A minibinder for an RNase H type-1 domain-containing protein

The target is the RNase H type-1 domain-containing protein from Manihot esculenta, and the binder is a minibinder of 77 residues.

Target sequence: MARMKLCCDWLELAREETFLKANVDAAVFPDGFIGVGGVLRSYDGSFVGACQHRLLGYFSPKTAELIAIREVLSWIKRLGYDQIVLESDALTVVKALLSFSTSDFSSFGSLVDYCKSLIAEMNSVSVSFVPRSANSVAHLIARAASTISDRMEWLNTPLQLIVHALMLDFQI
Starting design, the first running best: QSSLSDLTKQEIQLIAQVIAQAILNALQNNNPNFVDFAEDFDDDDDDDDDDDDEDESMRKAIKTMMRELRSLLKMLQ

Backbone model:
């Protein structure tokens, strides 16, 4: 068989339990920054991690979304995961990443090509469109990025650590 | 699913952490964008406090986000 999935049917069942779902969104701020939000979940819907970035740059919404995809894929790759379903609510960006033709020479096209090369370096990455209502947590994280200096990440971070600190400060 | 009631406990914990961190940053005065972020959670136009006092706007934003945080914590109980 040409594809690894088809060579080992019962190994394919085990691989499906190891794929992760990544939700990605971007926000464009009037102060010349963008926000990036990413959420990573296991096959059964369990939380794996989240990332948040505030990045300098004046970008269109579609370019910002593509930057967010680059950042989240790079983050996931650094975590050691390479079997991903990536979901975005930017239809134009999803279509660009799924296109077989080479991009033009624009900044957007070059970024599409870079993201495609990241995807090719990973074992199995698919990209799909979802409506905003199915992307709300990533959207919140991207919007909240305006409140941080650079980046945040959550990998099994217990709620008590940060919430307890805040409650003590407010005597709640 | 289509509503907040369909979020997993871990997703609610994540949202609470994101909001708590934003509040902490605002209290340290190193994040002037917090008021704009908090407006996403202001269901009420309020006759939009015609007062342009930035300190009052920050206090209102903190109150709004603390209310959201408390609501999320109740959902975890």
């Amino acid at each position: 068989m040409a594809r690894m999935k088809l060579c080992c049917d019962w190994l394919e069942l085990a691989r499906e339990e190891t794929f992760l779902k990544a939700n990605v969104d971007a926000a464009v701020f009037p102060d010349g920054f963008i926000g990036v939000g990413g959420v990573l979940r296991s096959y059964d819907g369990s939380f794996v991690g989240a990332c948040q970035h505030r990045l300098l740059g004046y970008f269109s919404p579609k370019t910002a979304e593509l930057i967010a995809i680059r950042e989240v894929l790079s983050w996931i790759k650094r975590l050691g995961y390479d079997q991903i379903v990536l979901e975005s609510d930017a239809l134009t960006v999803v279509k660009a990443l799924l296109s077989f033709s080479t991009s033009d020479f624009s900044s957007f096209g070059s970024l599409v090509d870079y993201c495609k090369s990241l995807i090719a370096e990973m074992n199995s990455v698919s990209v799909s469109f979802v409506p905003r209502s199915a992307n709300s947590v990533a959207h919140l994280i991207a919007r909240a990025a305006s409140t941080i200096s650079d980046r945040m990440e959550w990998l099994n971070t217990p709620l008590q650590l940060i919430v307890h600190a805040l409650m003590l400060d407010f005597q709640i | 699913q289509s509503s907040l009631s369909d979020l997993t406990k871990q997703e609610i914990q994540l949202i609470a952490q994101v909001i708590a961190q934003a509040i902490l940053n605002a209290l340290q005065n190193n994040n002037p964008n917090f008021v704009d972020f908090a407006e996403d959670f202001d269901d009420d136009d309020d006759d939009d406090d015609d007062d342009d006092d930035e300190d009052e706007s920050m206090r209102k934003a903190i109150k709004t986000m603390m209310r959201e945080l408390r609501s999320l914590l109740k959902m975890l109980q």

Every structure and every binding outcome described here is a computed prediction; none was measured in an assay.

1. Problem: The first mutant carries one swap, Gln13 to Lys, in helix 1 of the binder. How does it compare with the starting design? Solution: Predicted binding is weaker, so the starting design remains the running best. The binder's Gln13 packs against the target's Leu159. Lys13 gives up that packing and only grazes the target's Thr157. The likely reason is that the longer, charged side chain settles less well against a greasy leucine.

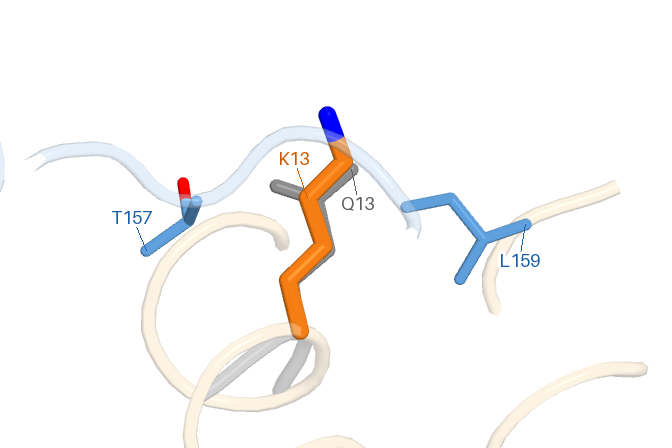
The swap Gln13 to Lys, with the old side chain in gray, the new one in orange, and the target's Thr157 and Leu159 in blue. Throughout, dashed lines are the polar contacts of just the one model drawn; a bond that most other predictions lack is treated as absent in the text.

2. Problem: Three swaps come together: Asn31 to Phe in a loop, and Asn33 to Ser and Phe37 to Tyr in helix 2. What happens to the modelled interaction? Solution: It gets much weaker, and the running best stands. Before the swaps, Asn33 hydrogen-bonds to the target's Asp31 and to the backbone of its Ser146, Phe37 packs on Arg143, Ala144 and Thr147, and Asn31 makes only slight contact. The mutant has no reliable predicted placement on the target, so its new contacts cannot be read. Serine is shorter than asparagine and may not reach the same partners, but the three swaps cannot be told apart.

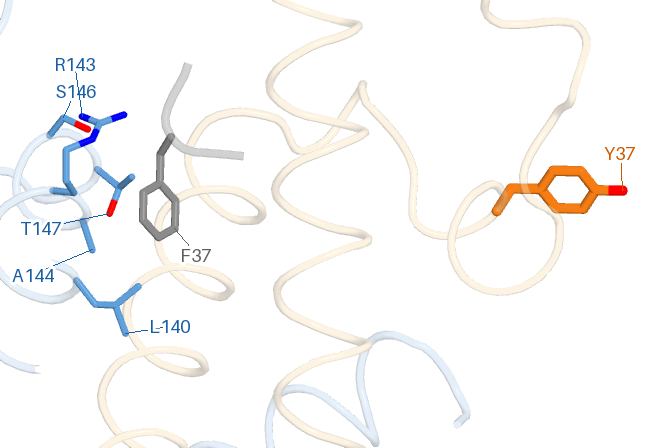
The swap Phe37 to Tyr, laid onto the earlier design's pose, near the target's Leu140, Arg143, Ala144, Ser146 and Thr147.

3. Problem: Asn33 to Asp in helix 2 is paired with Leu76 to Ile in helix 3. Is affinity expected to rise or fall? Solution: The pair is expected to reduce affinity greatly, and the running best is kept. Asn33 again starts with its hydrogen bonds to the target's Asp31 and Ser146 backbone, while Leu76 just brushes Leu159. The model does not place this mutant with any confidence. An aspartate at 33 would probably be repelled by the target's Asp31, as both are negative, though the share owed to position 76 is unknown.

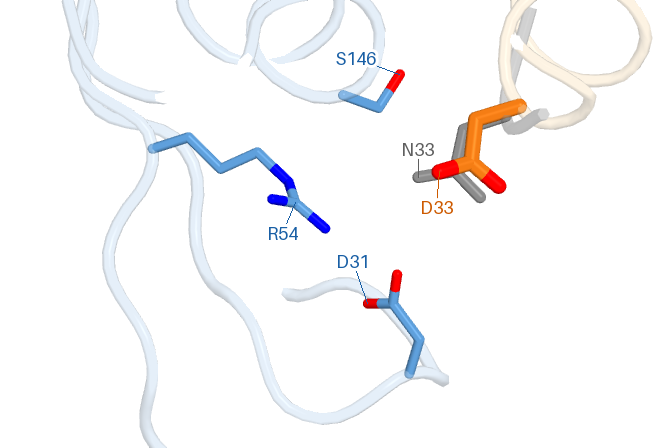
The swap Asn33 to Asp, with the target's Asp31, Arg54 and Ser146.

4. Problem: Val18, in helix 1, becomes Leu, with nothing else altered. Does the slightly larger side chain help? Solution: Predicted binding is far weaker, and Val18 stays in the running best. Valine packs on the target's Trp154, but with leucine the prediction no longer settles on a dependable pose. Since leucine is only a little bigger and just as greasy, the space beside Trp154 may be too tight for it.

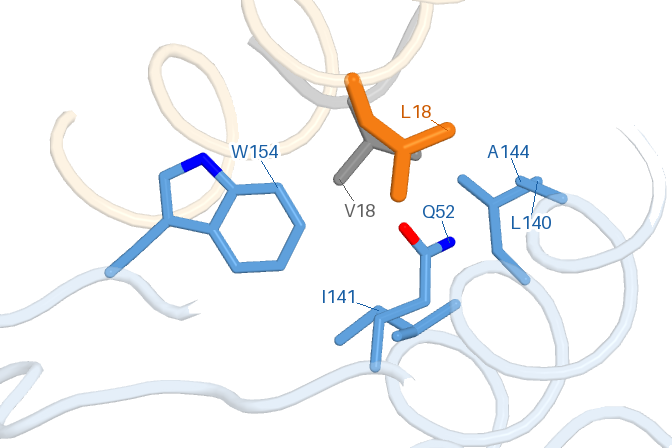
The swap Val18 to Leu, with the target's Gln52, Leu140, Ile141, Ala144 and Trp154.

5. Problem: Two greasy residues turn polar at once, Ile23 to Gln in helix 1 and Leu73 to Lys in helix 3. What is the effect? Solution: The modelled interaction gets much weaker, and neither swap is carried forward. Ile23 packs on the target's Leu166, and Leu73 on Leu159, Val163 and Met167. The mutant's position on the target is too uncertain to give replacement contacts. Polar side chains probably suit these greasy neighbours poorly, but the trial does not show which swap costs more.

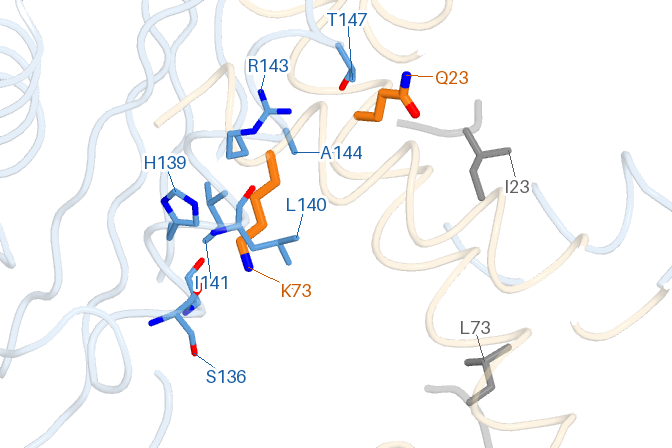
The swaps Leu73 to Lys and Ile23 to Gln, laid onto the earlier design's pose, near target residues that include Val137, Leu140, Ile141, Arg143 and Thr147.

6. Problem: In helix 1, Leu14 becomes Phe and Ala16 becomes Glu. Can this face of the helix accept both? Solution: Together they are expected to reduce affinity sharply, so the running best does not change. Leu14 packs among the target's Val39, Phe47, Ala50, Ile141 and Trp154, whereas Ala16 scarcely meets Leu159. No trustworthy arrangement is predicted for the mutant. Phenylalanine may be too bulky for a site enclosed by so many residues, though the new charge at 16 could equally be at fault.

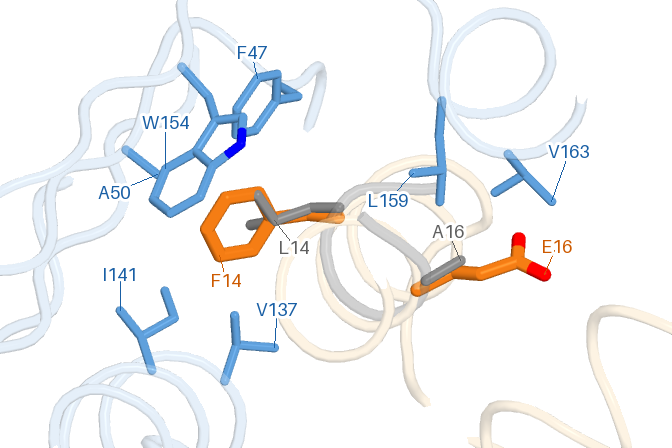
The swaps Leu14 to Phe and Ala16 to Glu, with the target's Phe47, Ala50, Val137, Ile141, Trp154, Leu159 and Val163.

7. Problem: Ile23 to Met in helix 1 joins Arg70 to Phe in helix 3. Does more greasy surface pay off? Solution: No; predicted binding is weaker, and the running best holds. Met23 still packs on the target's Leu166, as Ile23 does, and Phe70 gains packing on Met167 where Arg70 only skims Ile172. Elsewhere, the binder's Leu24 shifts from Ile162 and Leu166 to Ala165 and Asp169, and Asn33 loses its hydrogen bond to Asp31. Those losses may outweigh the new packing, but the two swaps are not separated.

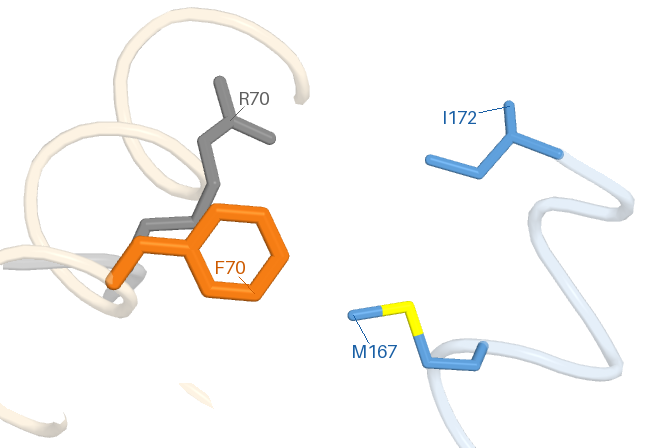
The swap Arg70 to Phe, with the target's Met167 and Ile172.

8. Problem: Gln10 to Glu and Leu14 to Met are made together in helix 1. How does this mutant fare? Solution: The modelled interaction is much weaker, and both original residues are retained. Gln10 hydrogen-bonds to the backbone of the target's Phe47 and packs on its ring, next to the greasy site filled by Leu14. With both swaps, the model offers no firm pose. Methionine is more flexible than leucine and may fill that site less well, yet the charge brought in at position 10 is an equally open explanation.

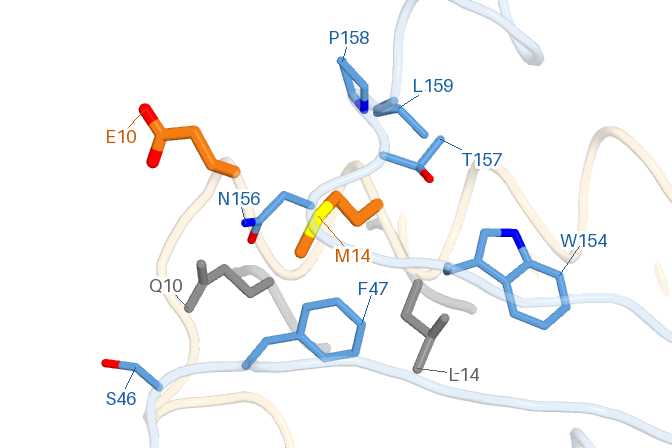
The swaps Leu14 to Met and Gln10 to Glu, laid onto the earlier design's pose, near target residues that include Phe47, Trp154, Thr157 and Leu159.

9. Problem: Thr8 to Ala, near the start of helix 1, is combined with Met66 to Lys in helix 3. What becomes of affinity? Solution: The mutant is expected to enhance affinity, and it becomes the running best, so Ala8 and Lys66 are carried forward. Thr8 had only a faint contact with the target's Gly45, and Ala8 has none that lasts. Met66 packed on Leu166 and Met167, while Lys66 packs on Phe170. Leu7 also gains packing on Gly45, and Leu14 loses its packing on Trp154. These mixed changes do not clearly explain the gain or assign it to either swap.

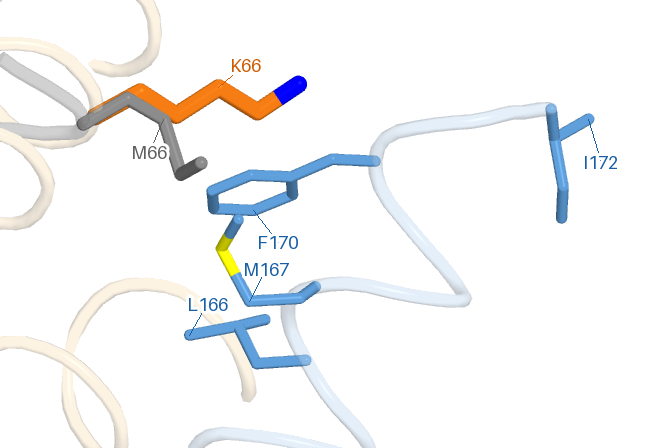
The swap Met66 to Lys, with the target's Leu166, Met167, Phe170 and Ile172.

10. Problem: Leu69, in helix 3, is exchanged for its isomer Ile. Does the shape of the side chain matter here? Solution: It seems to, as predicted binding is weaker and Leu69 stays. Leucine touches the target's Leu166 only lightly, and isoleucine keeps no steady contact. In helix 1, Gln17 also loses packing on Leu159, and Leu24 on Leu166. The two side chains are equally greasy, so the branching may be what disturbs the fit, but the contacts give only a partial explanation.

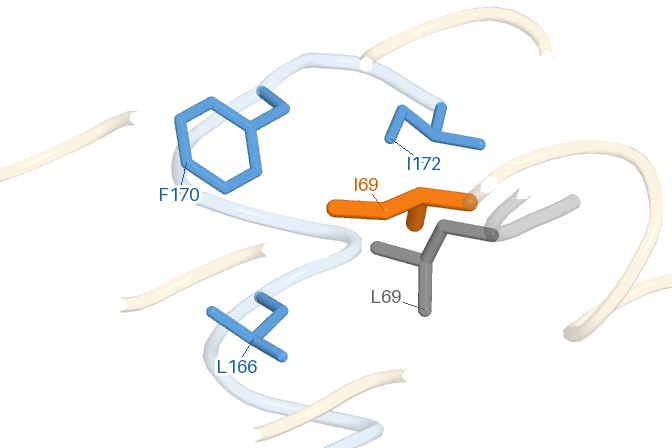
The swap Leu69 to Ile, with the target's Leu166, Phe170 and Ile172.

11. Problem: Asp43 becomes Glu in the binder's long acidic loop. Is one more carbon noticeable? Solution: Predicted binding is about unchanged, and the running best keeps Asp43. Neither residue holds a steady contact with the target. The swap also preserves the negative charge, which probably explains why so little happens.

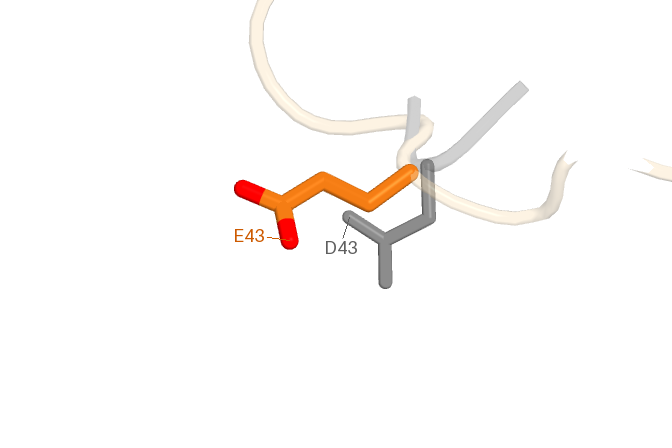
The swap Asp43 to Glu, with no target residue close enough to be drawn.

12. Problem: Position 13 is tried again, this time with Gln13 to Glu. Does a negative charge behave as the lysine did? Solution: It does not; the modelled interaction is about as strong as before, and Gln13 remains in the running best. Glu13 keeps the packing on the target's Leu159, and adds packing and a hydrogen bond to Gln160. Keeping the Leu159 contact, which lysine lost, may be what spares this mutant, although the added hydrogen bond brings no predicted gain.

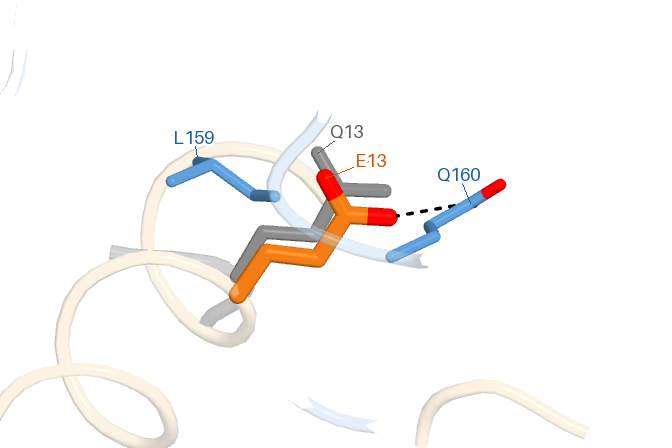
The swap Gln13 to Glu, with the target's Leu159 and Gln160.

13. Problem: Glu11 to Lys reverses a charge in helix 1. What follows? Solution: Affinity is expected to drop greatly, and Glu11 is kept. The glutamate forms a salt bridge with the target's Arg41 and packs on Val137. With lysine, the predicted complex loses any confident form. Two positive side chains would face each other at this spot, and their repulsion is the likely cause.

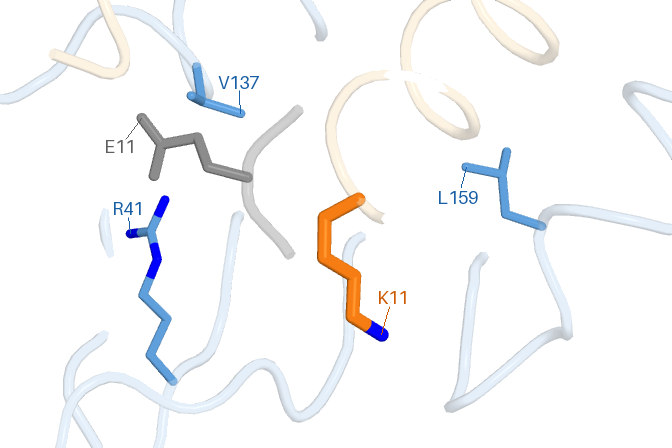
The swap Glu11 to Lys, laid onto the earlier design's pose, near the target's Arg41, Val137 and Leu159.

14. Problem: Leu27, towards the end of helix 1, becomes Glu. Does it matter in a residue that makes so little contact? Solution: Very much, since predicted binding is far weaker, and the running best keeps its leucine. Leu27 only lightly touches the target's Leu166, yet the mutant has no dependable pose. A negative charge probably sits badly beside greasy residues, though so slight a contact does not account for the full size of the drop.

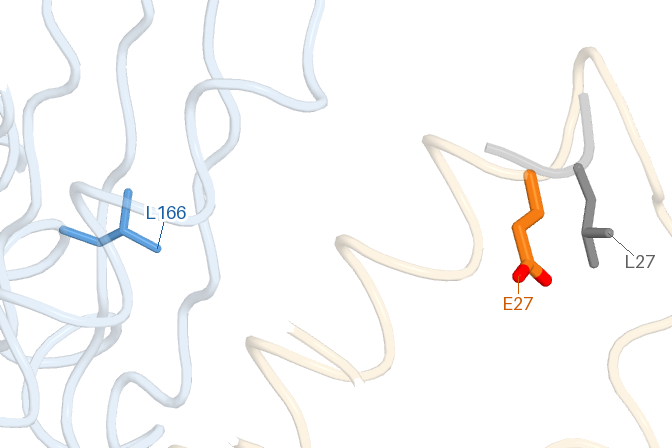
The swap Leu27 to Glu, with the target's Leu166.

15. Problem: Leu24, also in helix 1, is replaced by Arg. Can a charge serve where a greasy residue sat? Solution: Here it can: the modelled interaction gets stronger, and Arg24 is carried forward in a new running best. Leu24 packed on the target's Leu166. Arg24 instead forms a salt bridge with Asp169 and packs on Phe170. The pairing of opposite charges is the likely source of the gain. Nearby, Lys9 and Gln13 pick up contacts, while Gln17 loses its packing on Leu159.

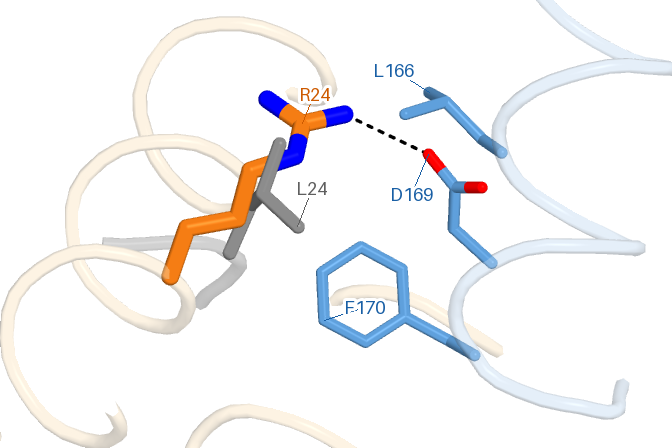
The swap Leu24 to Arg, with the target's Leu166, Asp169 and Phe170.

16. Problem: Three swaps arrive together: Val18 to Ala and Ala22 to Asn in helix 1, and Arg70 to Ala in helix 3. Does the interface tolerate them? Solution: Predicted binding is far weaker, so all three are dropped. Val18 packs on the target's Ile141 and Trp154, Ala22 on Thr147, and Arg70 on Ile172. The mutant is left without a credible placement. Alanine at 18 probably fills too little space, but the other two swaps may share the blame.

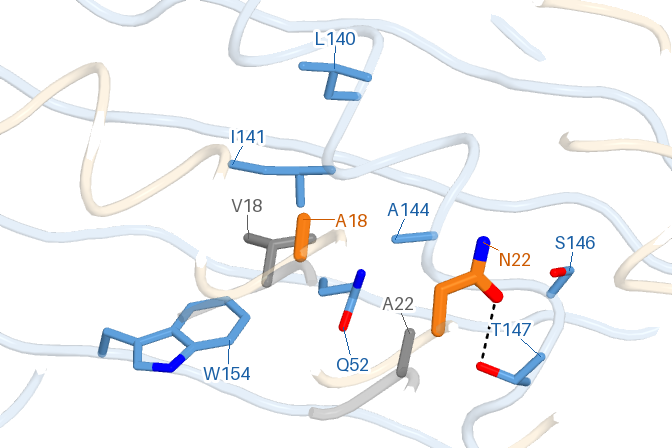
The swaps Val18 to Ala and Ala22 to Asn, with target residues that include Ile141, Ala144, Thr147 and Trp154.

17. Problem: Leu7 to Pro and Ala16 to Ile, both in helix 1, are joined by Asp43 to Glu in the loop. Where does this leave affinity? Solution: It is expected to be enhanced, and the mutant becomes the running best with all three swaps. Pro7 keeps the packing on the target's Gly45 but loses that on Ser46. Ile16 packs on Leu166, which Ala16 hardly reached, and Glu43 still touches nothing steadily. The backbone of Asp36 gains a hydrogen bond to Arg143, while Lys9, Gln13 and Leu73 each lose a contact. Greasy packing by Ile16 may help, but the trial does not isolate it.

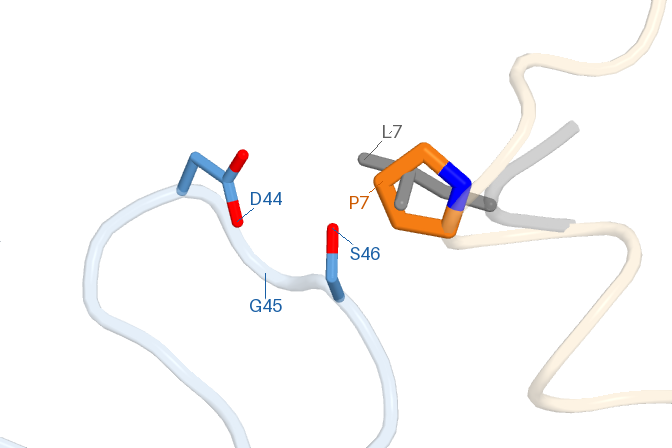
The swap Leu7 to Pro, with the target's Asp44, Gly45 and Ser46.

The last mutant is the overall best, and its predicted binding is far stronger than the starting design's. It differs by Pro7, Ala8, Ile16, Arg24, Glu43 and Lys66.

Final design: QSSLSDPAKQEIQLIIQVIAQAIRNALQNNNPNFVDFAEDFDEDDDDDDDDDDEDESMRKAIKTMKRELRSLLKMLQ

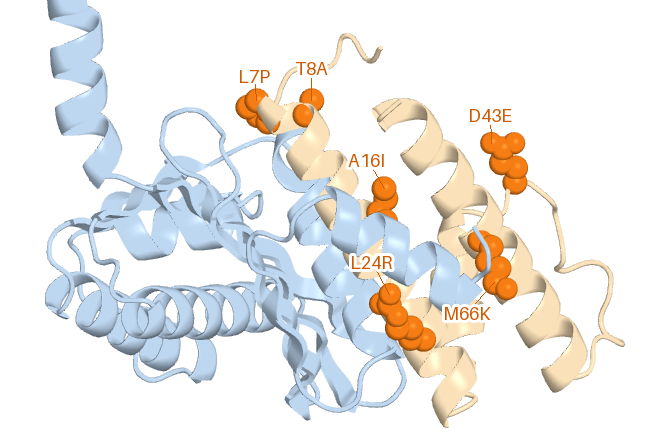
The whole final complex, with the target in pale blue, the binder in pale orange, and the side chains that differ from the start as orange spheres.

What does this target want from a binder? The predictions favor a first helix that carries most of the interface, with greasy side chains of the right size and charges placed opposite their partners. Position 11 needs an acid for the target's Arg41, and lysine there is to be avoided. Position 24 does well with arginine, which meets Asp169. Position 18 favors valine beside Trp154: leucine alone is much worse, and alanine fails in company. Leucine suits position 14, among Val39, Phe47, Ala50 and Trp154, although phenylalanine and methionine were tried only alongside other swaps. Position 27 should stay greasy, not acidic, and position 13 accepts glutamine or glutamate but not lysine.

In helix 2, asparagine at 33 and phenylalanine at 37 look worth keeping against the stretch from Arg143 to Thr147, a lesson drawn only from combined swaps. In helix 3, leucine is favored over isoleucine at 69, while lysine at 66 appears in a better mutant without being proven as the cause. Polar swaps at 23 and 73 are best avoided, again with the doubt that they were tested together. Isoleucine at 16 and proline at 7 are promising but untested alone, and the loop at 43 matters little.